Nanobody recognition of a DUF2493 domain-containing protein

The target, a DUF2493 domain-containing protein from Siminovitchvirus or possibly one domain of it, has the sequence: MRVLCTGSRDFKNVDMVIDALLELPADSVIIHGGAKGLDKIVDIIARQLGFEVEEYKAEWKGDKREGLYRNSQMLHEGKPEYGLGFRSKLNSKGTNDMLMKMGQAGIPHKIYNDF

The starting nanobody has the sequence: QVQLVESGGGVVQPGRSLRLSCAASGSISRLDMQGWYRQAPGKQRELVASIDVRRGKINYADSVKGRFTISRDNSKNTMYLQMNSLKPEDTAVYYCYADVYILSYGFTLEQHEYWGQGTQVTVSS

Predicted complex (target, then binder):
Amino acid sequence: MRVLCTGSRDFKNVDMVIDALLELPADSVIIHGGAKGLDKIVDIIARQLGFEVEEYKAEWKGDKREGLYRNSQMLHEGKPEYGLGFRSKLNSKGTNDMLMKMGQAGIPHKIYNDF
Amino acid sequence: QVQLVESGGGVVQPGRSLRLSCAASGSISRLDMQGWYRQAPGKQRELVASIDVRRGKINYADSVKGRFTISRDNSKNTMYLQMNSLKPEDTAVYYCYADVYILSYGFTLEQHEYWGQGTQVTVSS
């Protein structure tokens, strides 16, 4: 199963990520955006759990909208079948953008809030 | 903390069957592997059967293939070993084991082994 993981850049709850990933089919492919916070936790933990991992880094050009472009790229090129959202607060703009895009594409997802 | 409780051991005649059970409790959300080891008098402990909890892959020792079957009841977190066509060579203490992921320092996942106290299986005339 192709699973897109998105979350806050200040997300720190490693245990929540471990438990969420362990609920997934073991042959899943984990897709993330290569940002700080949640994306780094997912990258490190998913690899140790034996998941295949695909990373979609935003281009480094100083444009704050590059994260939004990367989110669209993950959707269209990553072709996720399921999503996991991890939020440190309700107003996580990049995370909420990614969750909105998945919802508009009809991709089921689960949200974990650490607040 | 994971707790493992075996049951089902006993004394049986050659050719008969036994079913061992291993109930797991405690912090079991992060189980990786479960299985059975056995130790006969004067011998080293050996793997009998194992199951990857997440992937479902099963391995058997050559000496028990075709006679023993490992299984899990997902709803009870209980593992079973069905032992058919028992031979005197199967006489041993049978240990349930489990590997569990533990989060260590620096985002490192480690595996920690838990063992039951063992149950005696004796195959004798």

Numbering is sequential along each chain, with no antibody scheme applied. All structures here are computational predictions, and each outcome comes from scoring the modelled interface, not from measurement.

The site is largely helical and nonpolar. Target residues Val14, Ile18 and Leu22 line one helical stretch, and Ile41, Ile44, Ile45 and Leu49 line another. Asp15 and Asp19 add negative charge, Gln48 offers a polar amide, and Leu24 to Ala26 lie in an adjoining loop.

The nanobody meets this surface with Arg30 in CDR1, Arg54 and Arg55 in CDR2, and Tyr101, Leu103, Phe107 and Leu109 in CDR3. Each mutant is made from, and compared with, the best design so far, called the baseline.

Arg55Ile, in CDR2, is far inferior to the starting design by the score. The arginine rests against target Ala26 and hydrogen bonds to the backbone of target Leu49. An isoleucine side chain is shorter and cannot donate that bond, which may explain the result, although the mutant cannot be placed reliably enough to check.

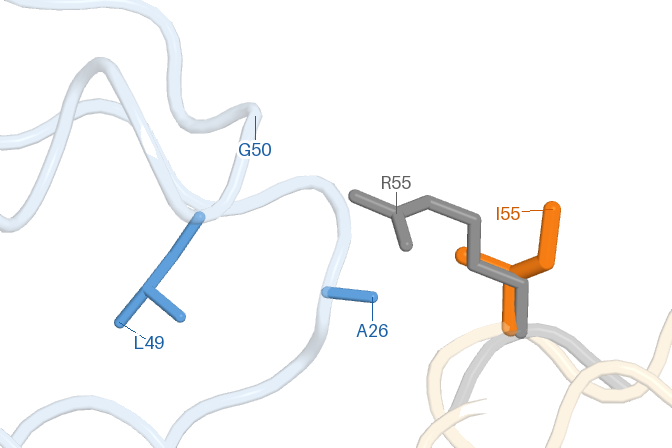
Arg55Ile is overlaid on the baseline pose near target Ala26, Leu49 and Gly50, with the old side chain gray, the new one orange and target residues blue. Each close-up shows one of several predicted models, with close polar atoms joined by dashes; the text goes by what most predictions agree on, which may be fewer bonds.

Leu109Tyr, in CDR3, gives a greatly inferior score. Leu109 lies among target Ile18, Ile45, Gln48 and Leu49, bridging both helical stretches, and its backbone hydrogen bonds to Gln48. No dependable arrangement is found with tyrosine, whose ring and hydroxyl are plausibly too bulky and polar for this space.

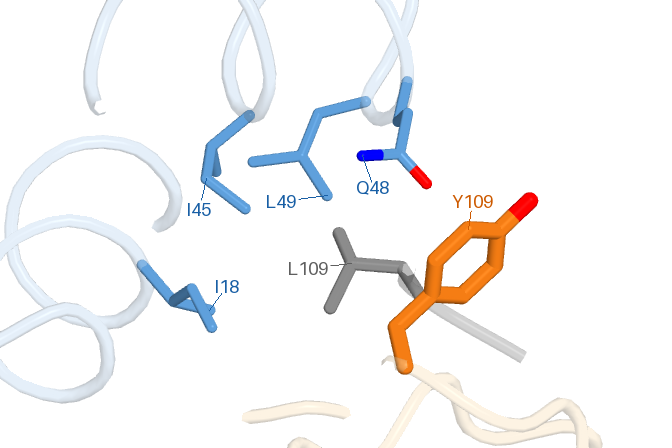
Leu109Tyr is overlaid on the baseline pose among target Ile18, Ile45, Gln48 and Leu49.

Together, the CDR3 edits Tyr101Lys and Thr108Val are much inferior by the score. In the baseline, Tyr101 leans on target Leu49 while Thr108 only grazes target Gln48. The mutant's contacts are uncertain. Trading a ring for a charge beside leucine could be costly, but the two edits cannot be separated.

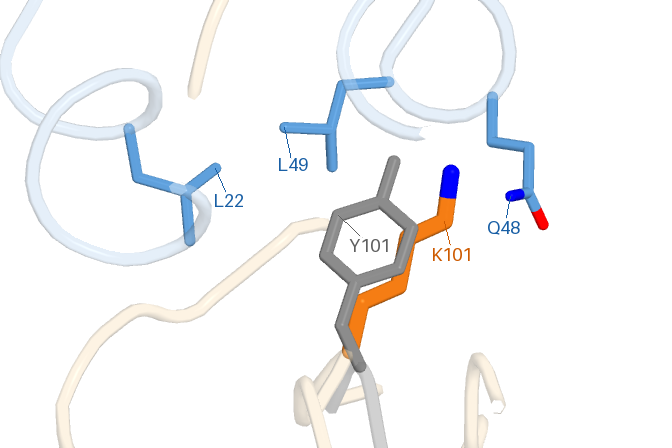
Tyr101Lys is overlaid on the baseline pose beside target Leu22, Gln48 and Leu49.

The score rates Arg54Leu as far inferior. This CDR2 arginine lies against target Leu22 and Ala26, where helix gives way to loop. Leucine might seem suited to such nonpolar partners, yet the mutant has no convincing placement. Arginine's reach or its polar tip probably supplies something leucine lacks.

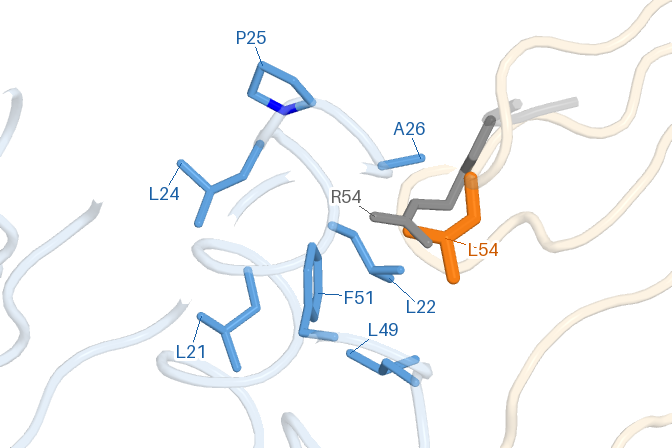
Arg54Leu is shown with target Leu22, Leu24, Pro25, Ala26 and their neighbors.

A mutant combining Arg30Lys and Phe107Gln is inferior by a wide margin. Arg30 forms salt bridges with target Asp15 and Asp19, hydrogen bonds to the Asp15 backbone and lies along Ile18 and Leu22. The binder's Phe107 covers target Val14 and Ile44, with a backbone hydrogen bond to Gln48. Lysine keeps the charge but lacks arginine's broad hydrogen-bonding head, and glutamine brings polarity to a greasy patch. Either could be responsible, and the new complex is too uncertain to say which.

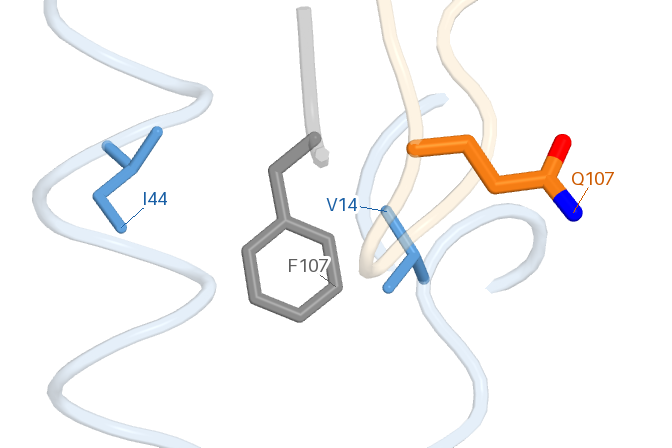
Phe107Gln is overlaid on the baseline pose next to target Val14 and Ile44.

Arg30Asn with Tyr101Trp also scores as far inferior. Asparagine is short and neutral, so it cannot preserve the salt bridges to target Asp15 and Asp19, while tryptophan enlarges the ring that meets target Leu49. The lost charge is a reasonable suspect, but this mutant neither isolates it nor yields a trustworthy structure.

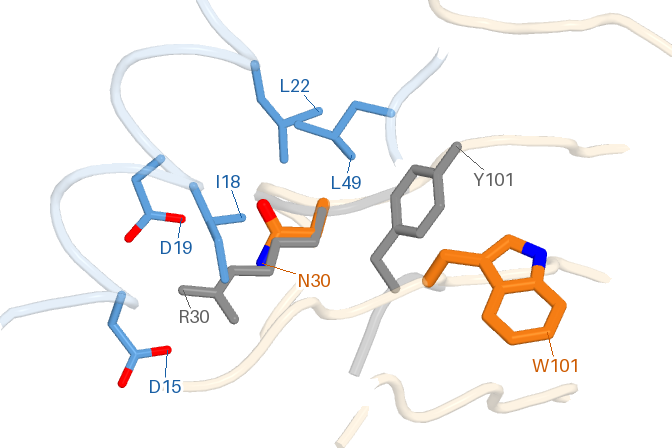
Arg30Asn and Tyr101Trp are overlaid on the baseline pose with target Asp15, Ile18, Asp19, Leu22 and Leu49.

Pairing Ser29Gly with Tyr101Arg leaves the design greatly inferior by the score. Ser29, in CDR1, only brushes target Asp19 and Leu22, and the mutant's position on the target is unresolved. Glycine may loosen the loop carrying Arg30, or the new arginine may be a poor substitute for a ring against target Leu49.

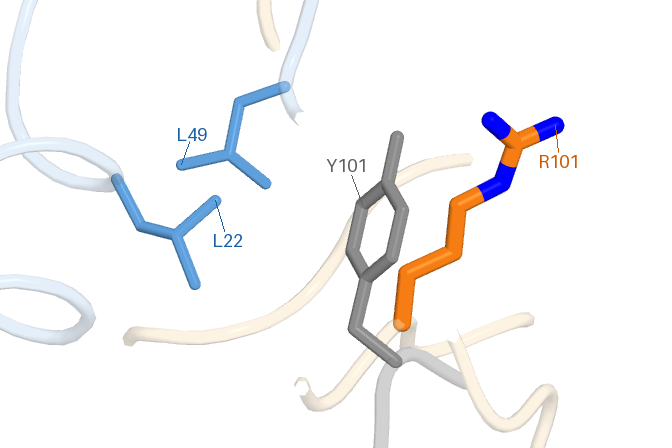
Tyr101Arg is shown beside target Leu22 and Leu49.

Met33Ile with Phe107Leu is superior by the score, and both edits enter the baseline. Leu107 keeps the packing against target Val14 and Ile44 and the backbone hydrogen bond to Gln48, and it also reaches Ile41. Elsewhere, the binder's Arg54 gains a hydrogen bond to the backbone of target Leu24. Leucine may nest among these aliphatic residues better than a flat ring does. Residue 33, in CDR1, makes no persistent target contact before or after, but it could act indirectly, so the gain belongs to the pair.

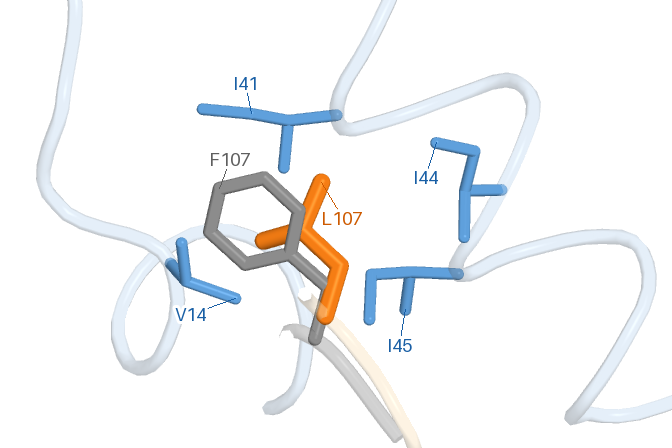
Phe107Leu is shown among target Val14, Ile41, Ile44 and Ile45.

Against this new baseline, Ser29Leu is far inferior by the score. Serine makes only glancing contact with target Asp19 and Leu22, and the leucine mutant settles into no credible pose. Such light contacts do not explain so large a loss.

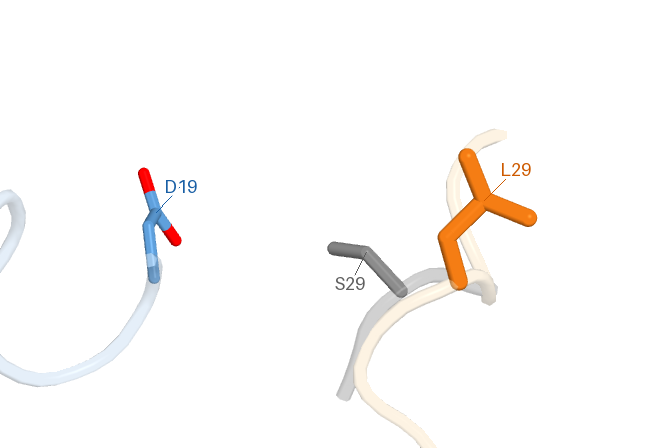
Ser29Leu is shown near target Asp19.

Tyr101Trp on its own scores about level with the baseline and is not kept. Either ring rests on target Leu49, and the binder's Arg54 picks up a hydrogen bond to the backbone of target Leu22 without evident benefit. This tolerance points toward Arg30Asn as the harmful edit in the earlier pair, though the baseline has since changed.

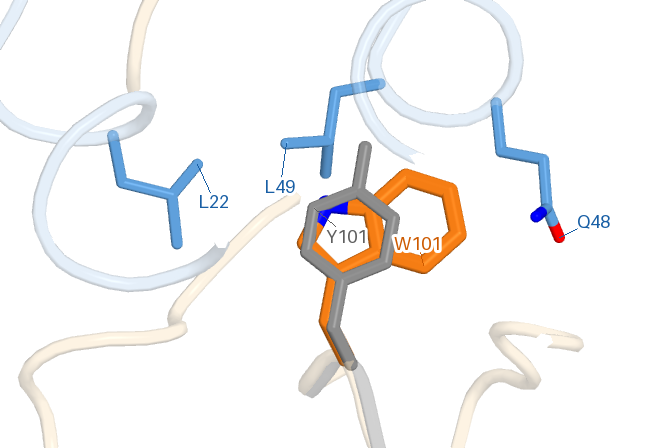
Tyr101Trp is shown with target Leu22, Gln48 and Leu49.

By the score, Leu107Val is much inferior. Leucine spans target Val14, Ile41 and Ile44, whereas the valine mutant cannot be positioned with confidence. Valine is a carbon shorter and branches next to the backbone, so it probably cannot fill the same patch despite being nonpolar.

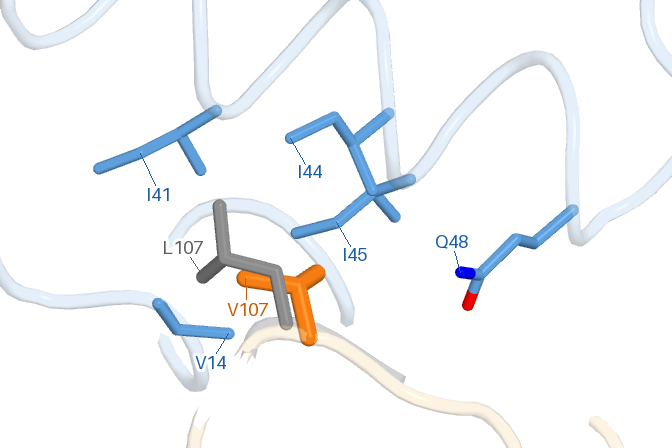
Leu107Val is shown with target Val14, Ile41, Ile44, Ile45 and Gln48.

Ser29Val together with Leu103Phe produces a far inferior score. Val29 now presses on target Asp19, Phe103 meets target Val14 and Ile18 as leucine does, and the binder's Tyr101 gains contact with target Leu22. The contacts alone do not explain the loss. A nonpolar group against a carboxylate, or an oversized ring at 103, might cost more than the added packing returns.

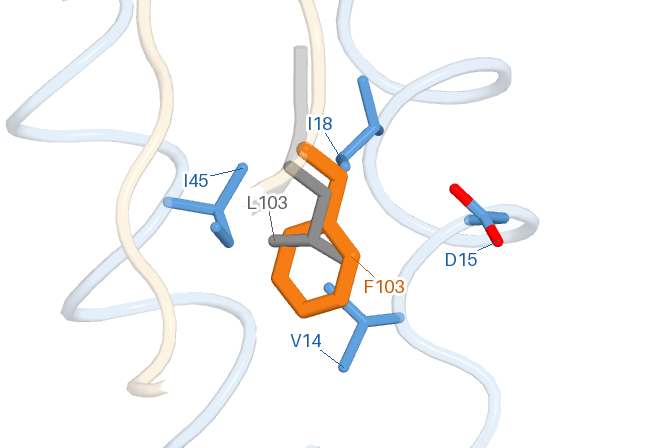
Leu103Phe is shown among target Val14, Asp15, Ile18 and Ile45.

Glu113Arg, in CDR3, earns a superior score and is carried forward. Neither side chain makes lasting contact with the target, although the binder's Tyr101 now reaches target Leu22. The effect is presumably indirect: reversing the charge may suit a site bearing Asp15 and Asp19, or may alter how CDR3 sits.

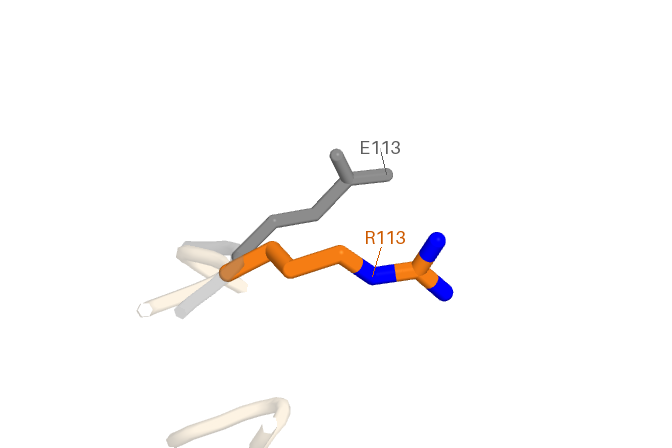
Glu113Arg is shown with no target residue close enough to be drawn.

With Ser29Leu and Thr108Ile, the score is essentially unchanged, and the baseline stands. Leu29 skims target Leu22, Ile108 stays as marginal to target Gln48 as threonine is, and Tyr101 loses its contact with target Leu22. Because Ser29Leu is very costly in the earlier mutant, its effect seems to depend on context, perhaps on Ile108 or Arg113.

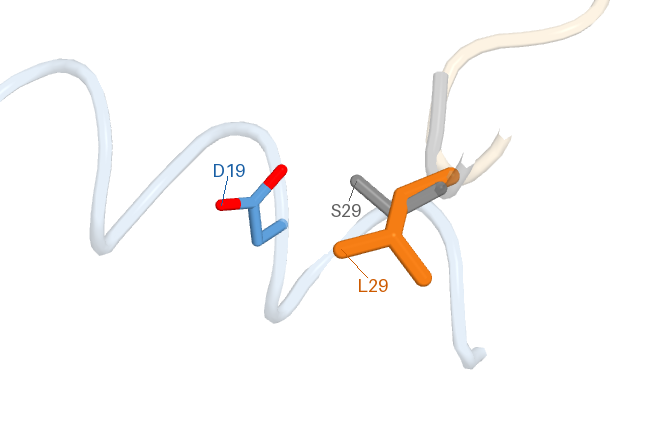
Ser29Leu is shown alongside target Asp19.

Thr108Asn plus Leu109His is greatly inferior by the score. Thr108 is peripheral, but Leu109 sits amid target Ile18, Ile45, Gln48 and Leu49, where a polar imidazole would probably fit poorly. The mutant offers no reliable contacts to confirm this, and asparagine may also contribute.

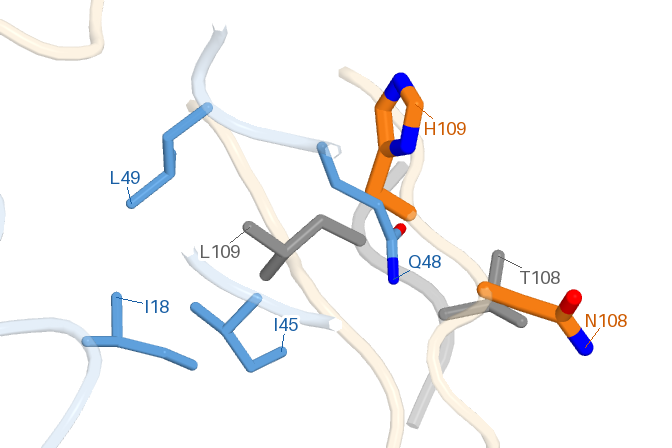
Leu109His and Thr108Asn are overlaid on the baseline pose with target Ile18, Ile45, Gln48 and Leu49.

The mutant bearing Arg54Met and Leu109Phe scores as far inferior. Methionine cannot reproduce the hydrogen bond from Arg54 to the backbone of target Leu24, and phenylalanine may crowd target Ile18 and Ile45. Both readings agree with the single edits at these positions, but the geometry is undetermined and neither edit can be blamed alone.

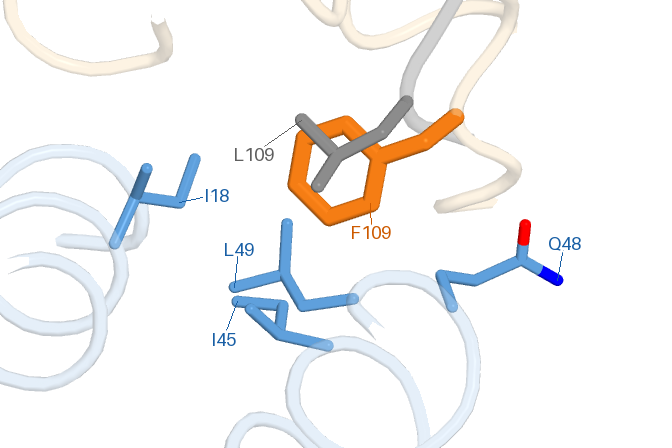
Leu109Phe is shown among target Ile18, Ile45, Gln48 and Leu49.

The best design overall carries Met33Ile, Phe107Leu and Glu113Arg. It is superior to the start by the score, and its interface is predicted with moderate confidence.

Its sequence is: QVQLVESGGGVVQPGRSLRLSCAASGSISRLDIQGWYRQAPGKQRELVASIDVRRGKINYADSVKGRFTISRDNSKNTMYLQMNSLKPEDTAVYYCYADVYILSYGLTLEQHRYWGQGTQVTVSS

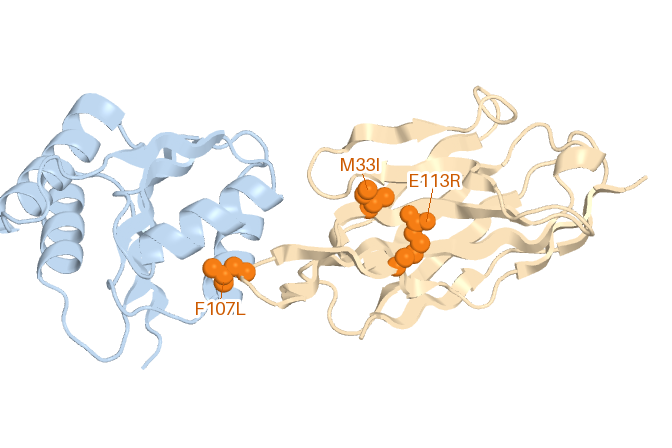
The whole final complex is shown with the target pale blue, the binder pale orange and the side chains that differ from the start as orange spheres.

For this target, the predictions favor an aliphatic CDR3 surface: Leu103 against target Val14 and Ile18, Leu107 against Val14, Ile41 and Ile44, and Leu109 against Ile18, Ile45 and Leu49. The binder backbone at 107 and 109 hydrogen bonds to target Gln48. Binder position 101 accepts either tyrosine or tryptophan over target Leu49.

Around this core, the predictions favor arginine, with Arg30 pairing with target Asp15 and Asp19, and Arg54 and Arg55 reaching the target loop at Ala26. Away from direct contact, arginine is preferred to glutamate at 113, while Ile33 is supported only in company with Leu107.

They disfavor shortening residue 107 to valine, placing tyrosine at 109, or exchanging either CDR2 arginine for an aliphatic residue. Other rings at 109, phenylalanine at 103, glutamine at 107, positive charge at 101 and replacements for Arg30 also look unfavorable, though only from paired edits. No mutant altered at 29 or 108 brings a gain, so serine and threonine remain the cautious choices there.